Interviewer: A binder at this site has to cover oily side chains while accommodating the charged and polar groups around them. The target is nucleoside 2-deoxyribosyltransferase: MRIYLCGPINGCTDEECKDWRLHIKQQMGADLCIDPMRRDYRGREDQCVEEIVELDKIDVLQSTLVLVNYDRPSVGTSMEVLFAWMHHKPIVVVCKPGTVISPWLRYHSNYIVNSFEDAIAIIGVYARGEV

The starting design is a 94-residue minibinder: PSLAQFARNAFRLHRESPREVRRTVRDADVRIGLLAMLVKMVVVAARYSASGDRAQYLADIESYRQRTLGDDSASPELRAGMLAIAEDFEALLN

Computed backbone of the complex, before any changes:
Amino acid sequence: MRIYLCGPINGCTDEECKDWRLHIKQQMGADLCIDPMRRDYRGREDQCVEEIVELDKIDVLQSTLVLVNYDRPSVGTSMEVLFAWMHHKPIVVVCKPGTVISPWLRYHSNYIVNSFEDAIAIIGVYARGEV
Amino acid sequence: PSLAQFARNAFRLHRESPREVRRTVRDADVRIGLLAMLVKMVVVAARYSASGDRAQYLADIESYRQRTLGDDSASPELRAGMLAIAEDFEALLN
């Protein structure tokens, strides 16, 4: 089991992009997570475009499941969802109740839930090899 | 069924039902509500598959059944479909 922690980074505070990733690593085990924030490019994105995109794609390809924080819409997040879907990764999306979810995101997501606790329950079934 | 087979059955039901809902349900609000209910039910099933707590599974389903019955804003079609989904997930225990 390798969980890619997908979500917005650019323009985010530490609270917005790191706290939920830390929470998941605490709940599931850091060794089961692929965290793109281990390479923090904030403030230098324009100098690192190829590196960011290519390394994030490798992380998605190395994963067995993609967990998406979609509390704030992001072009990069949405493109990573499409990339993961094209490579047959299970996709679990977390968003707050009432978030407007486009047809594109609904189509490409296997599960859309309203809490990380609900996402963790689903991921646990995959981690046990039950699906 | 074993907990592992139950999990496979629940996740299959969640995977297969959205296509049928999209194909057969004309009202967009009903489709959205039924798809949301399927996700709620698969979460409940995922928890049961981890814990083995049958009583909690049944209590969680009954809680959703009661919320559905008490939702005055739901159309009769939405209410009936949500109750049918709850029944389908309860039946997975057999």

How do they meet?

Designer: The binder's first two helices lie against a patch of target helix, strand and loop. All the structures and binding effects we discuss are computed, not measured. Each mutant makes one change to the working design, meaning the best so far.

Interviewer: Val42, in the binder's second helix, rests against the target's Tyr111. Would tryptophan in place of Val42 hurt the binder's grip?

Designer: Yes, it is predicted to weaken binding greatly, so valine stays. The mutant has no reliable bound arrangement. Tryptophan's double ring is probably too bulky for the space beside Tyr111.

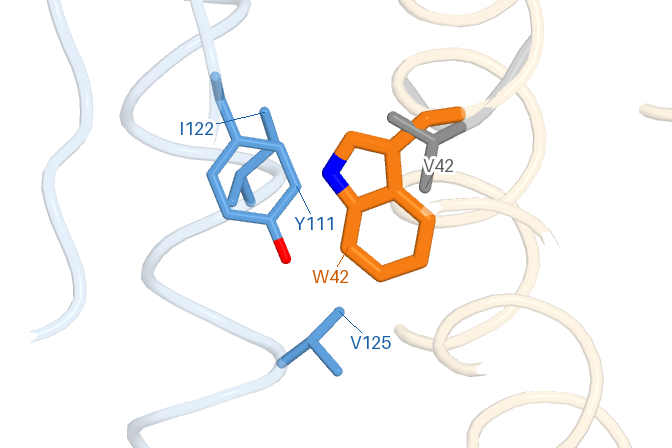
Tryptophan in place of Val42 is overlaid on the earlier design's pose near target Tyr111, Ile122 and Val125, with the old side chain gray, the new one orange and target residues blue. These views use one predicted model apiece and draw its polar contacts as dashes; some don't hold up in repeat predictions, and the text doesn't count them.

Interviewer: Ala36, on the same helix, has no lasting contact with the target. Aspartate in place of Ala36: good idea or bad?

Designer: Good idea: predicted affinity rises, and the change is kept. Aspartate forms a salt bridge with the target's Arg106. The benefit could come from that pairing, or simply from having a polar side chain beside a charged neighbour.

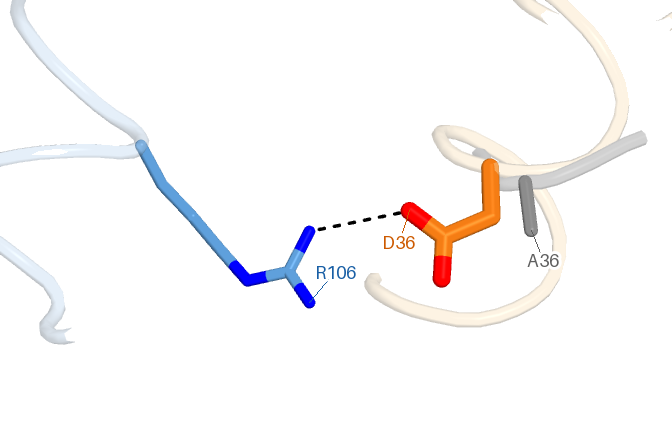
Aspartate in place of Ala36 is shown with target Arg106.

Interviewer: Pro18, in the binder's first helix, also lacks a steady contact. Characterise the effect of lysine in place of Pro18.

Designer: Favourable: modelled binding improves, and lysine joins the working design. It hydrogen-bonds to the backbone of target loop residues Ser109 and Asn110, while the binder's Arg22 gains a hydrogen bond to the backbone of target Arg106. Lysine's reach probably helps, and removing proline may also ease the helix.

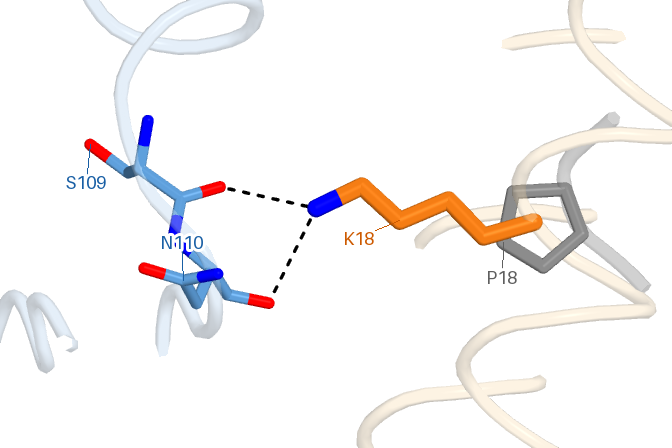
Lysine in place of Pro18 is shown with target Ser109 and Asn110.

Interviewer: The second helix's Val43 sits against target Asp118 and Ile122. With asparagine in place of Val43, does the binder hold more tightly or more loosely?

Designer: Far more loosely, by prediction, so valine remains. No dependable placement on the target emerges. A polar amide likely pays to shed its water and makes a poor partner for oily Ile122.

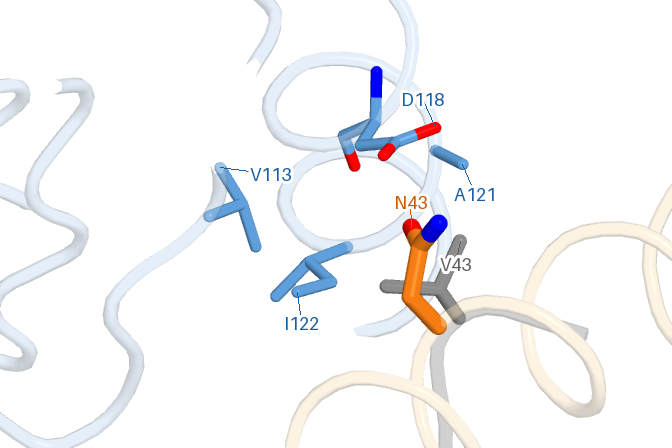
Asparagine in place of Val43 is shown with target Val113, Asp118, Ala121 and Ile122.

Interviewer: His14, in the first helix, leans on the target's Tyr111. Should asparagine in place of His14 count as a gain of binding?

Designer: No, it loses predicted binding, and histidine stays. Asparagine only grazes Tyr111. The binder's Phe11 also loses target Tyr126, and its Lys18 and Arg22 lose their hydrogen bonds to target Ser109 and Arg106. The histidine ring may provide a broad contact that steadies this helix.

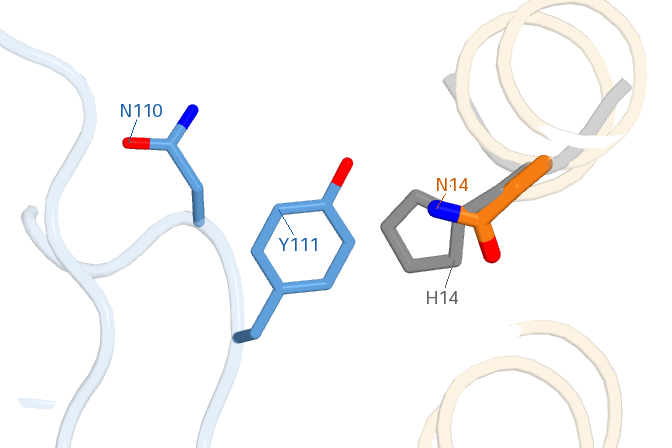
Asparagine in place of His14 is shown with target Asn110 and Tyr111.

Interviewer: Val39, in the second helix, just brushes the target's strand at Ile112 and Val113. Should leucine in place of Val39 go into affinity maturation?

Designer: No, it seems to undermine computed binding. Leucine contacts target Tyr111 and Ile112, and binder Arg47 gains a salt bridge to target Glu117. However, binder Phe11 loses target Ile122 and Tyr126, and binder Lys18 loses target Ser109. The extra oily bulk may nudge the first helix out of position.

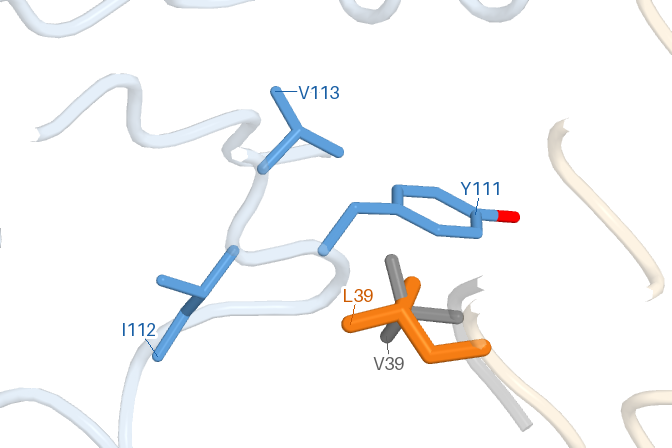
Leucine in place of Val39 is shown with target Tyr111, Ile112 and Val113.

Interviewer: The first helix's Phe11 nestles among target Tyr111, Ile122, Val125, Tyr126 and Val131. Would valine in place of Phe11 hurt the grip?

Designer: Yes, binding is expected to weaken sharply, so phenylalanine stays. Of those partners, valine reaches only Val131, presumably leaving much of a hydrophobic hollow unfilled.

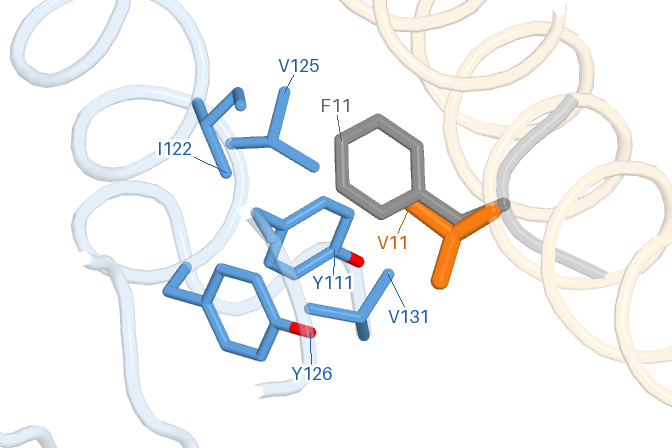
Valine in place of Phe11 is shown with target Tyr111, Ile122, Val125, Tyr126 and Val131.

Interviewer: Ala46, in the second helix, meets Ala121 on a target helix. Isoleucine in place of Ala46: good idea or bad?

Designer: Bad idea: predicted binding drops steeply, and alanine remains. The mutant cannot be placed on the target with confidence. Facing alanines let helices approach closely, which probably leaves no room for a branched side chain.

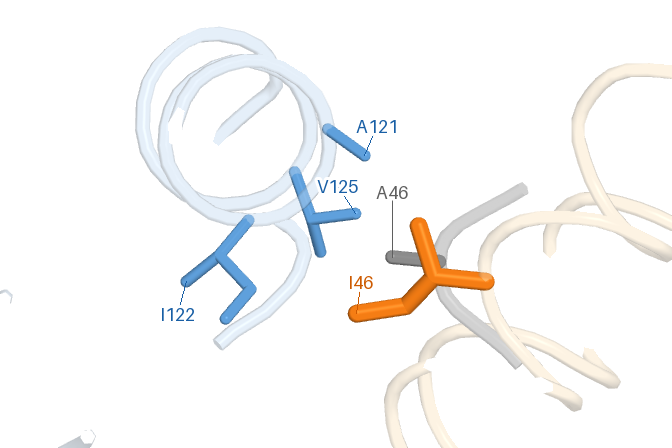
Isoleucine in place of Ala46 is shown with target Ala121, Ile122 and Val125.

Interviewer: Return to the binder's Phe11 and its cluster of hydrophobic partners. How would you characterise leucine in place of Phe11?

Designer: Very unfavourable: modelled binding suffers badly, and the change is dropped. Leucine retains only target Val125 and Tyr126, and the binder's Ala4, Ala7 and Arg8 all lose target Glu130. Binder Val39 gains contact with target Tyr111, and the backbone of binder Ala46 hydrogen-bonds to target Arg128, without making up the loss. Oiliness alone appears insufficient here: the hollow seems to need a broad, flat ring.

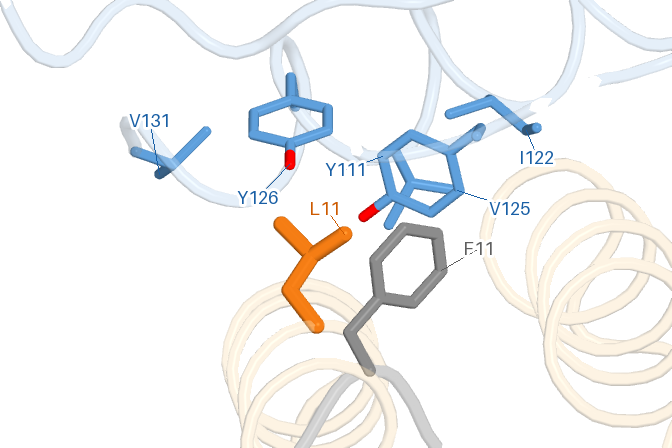
Leucine in place of Phe11 is shown with target Tyr111, Ile122, Val125, Tyr126 and Val131.

Interviewer: The binder's Val39 still only skims target Ile112 and Val113. Does aspartate in place of Val39 make binding tighter or looser?

Designer: Tighter, according to the prediction, and this becomes the working design. Aspartate lies against target Tyr111 and hydrogen-bonds to the backbone of Ile112. Binder Arg8 gains a backbone-to-backbone hydrogen bond with target Glu130, although binder Ala7 loses Glu130 and binder Lys18 loses target Ser109. Given leucine's result, this strand seems to favour a short hydrogen-bond acceptor over more hydrocarbon.

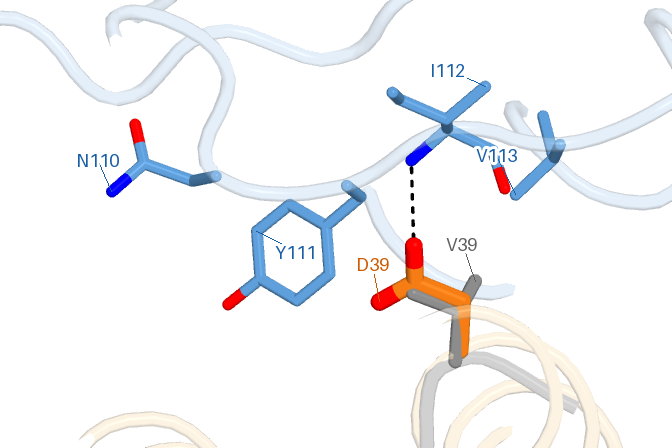
Aspartate in place of Val39 is shown with target Asn110, Tyr111, Ile112 and Val113.

Interviewer: Leu35, in the second helix, makes no persistent target contact. Is methionine in place of Leu35 a gain-of-binding change?

Designer: No, the predicted effect is neutral, so leucine stays. Methionine finds no steady partner either, which may explain why exchanging these similar side chains matters little.

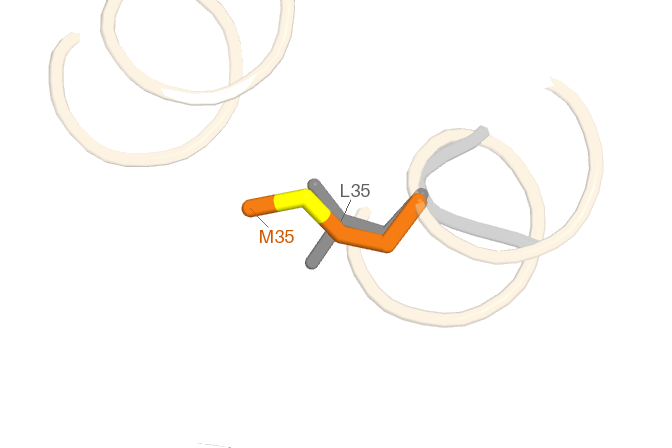
Methionine in place of Leu35 is shown, with no target residue close enough to draw.

Interviewer: The first helix's Arg8 touches target Glu130, and their backbones share a hydrogen bond. Should lysine in place of Arg8 go into affinity maturation?

Designer: It is optional: computed binding seems unaffected, and arginine remains. Lysine preserves both interactions, plausibly because it offers the same backbone and another long, positive side chain.

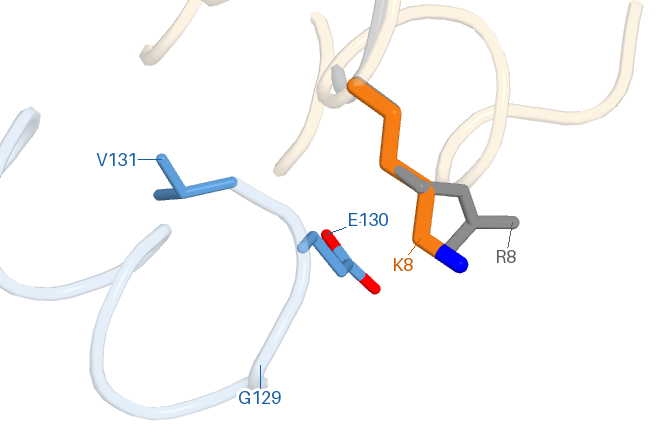
Lysine in place of Arg8 is shown with target Gly129, Glu130 and Val131.

Interviewer: Glu20, also in the first helix, has no regular partner on the target. Would tyrosine in place of Glu20 hurt the grip?

Designer: No, binding is expected to hold steady, and glutamate stays. Tyrosine makes no lasting contact either, so its ring apparently has nothing to cover.

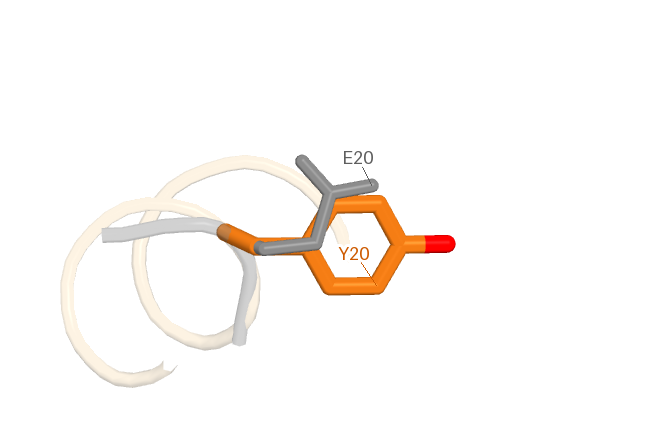
Tyrosine in place of Glu20 is shown, with no target residue near enough to include.

Interviewer: Consider the binder's Val42 again, against target Tyr111. Isoleucine in place of Val42: good idea or bad?

Designer: Neither, really. Predicted binding is about the same, so valine remains. Isoleucine touches both Tyr111 and Ile122 of the target. Binder Ala7 regains target Glu130, while binder Arg8 loses its contact and hydrogen bond there. The position seems to tolerate an extra carbon, though not tryptophan's bulk.

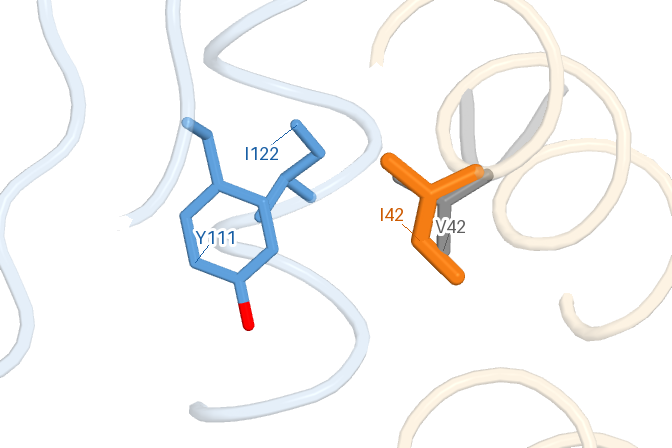
Isoleucine in place of Val42 is shown with target Tyr111 and Ile122.

Interviewer: Asp29, in the second helix, makes no stable target contact. Characterise glycine in place of Asp29.

Designer: Neutral: modelled binding is essentially unaltered, and aspartate stays. Glycine does not engage the target either. It can loosen a helix, but any such cost seems unimportant for binding here.

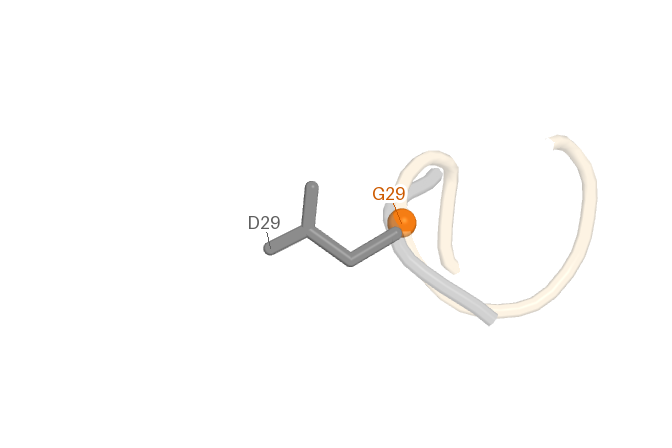
Glycine in place of Asp29 is shown, with no target residue close enough to draw.

Interviewer: The binder's Asp36 has its salt bridge to target Arg106. With serine in place of Asp36, is binding tighter or looser?

Designer: Neither: it is predicted to bind about as well, and aspartate is retained. Serine has no steady target contact, so the salt bridge looks dispensable. Polarity may be what matters, but the contacts alone do not explain this result.

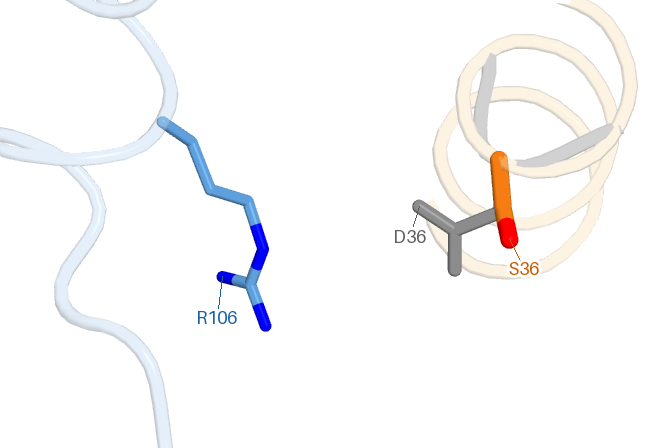
Serine in place of Asp36 is shown with target Arg106.

Interviewer: Which design comes out best overall?

Designer: The one combining lysine in place of Pro18, aspartate in place of Ala36 and aspartate in place of Val39. It is predicted to bind far better than the start, with a confidently modelled interface. Its sequence is: PSLAQFARNAFRLHRESKREVRRTVRDADVRIGLLDMLDKMVVVAARYSASGDRAQYLADIESYRQRTLGDDSASPELRAGMLAIAEDFEALLN

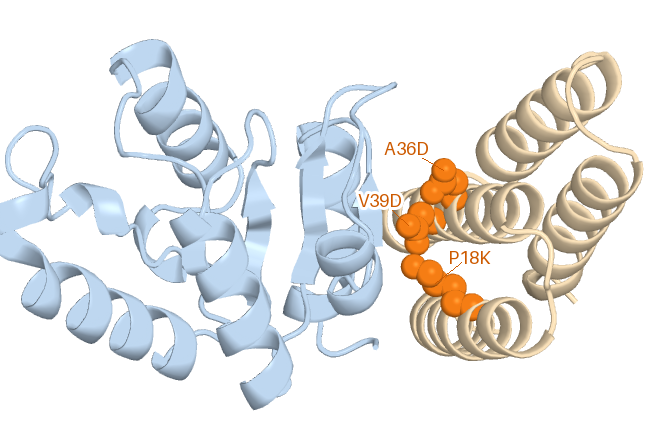
The whole final complex is shown with the target pale blue, the binder pale orange and the side chains that differ from the start as orange spheres.

Interviewer: What does this target want from a binder?

Designer: The predictions favour a closely fitted hydrophobic centre. On the binder, that means an aromatic ring at 11, histidine at 14 against target Tyr111, modest oily side chains at 42 and 43, and a very small one at 46 facing target Ala121.

Around that centre, they favour polar groups that reach the target's backbone, namely lysine at 18 and aspartate at 39, with aspartate or serine at 36. Binder Arg47 and Ser49 also pair with target Asp118 and Arg128, though no mutant tests their worth.

They argue against shrinking 11 or 14, crowding 42 or 46, making 43 polar, or adding oily bulk at 39. The changes at 20, 29 and 35, which do not reach the target, offer no predicted gain.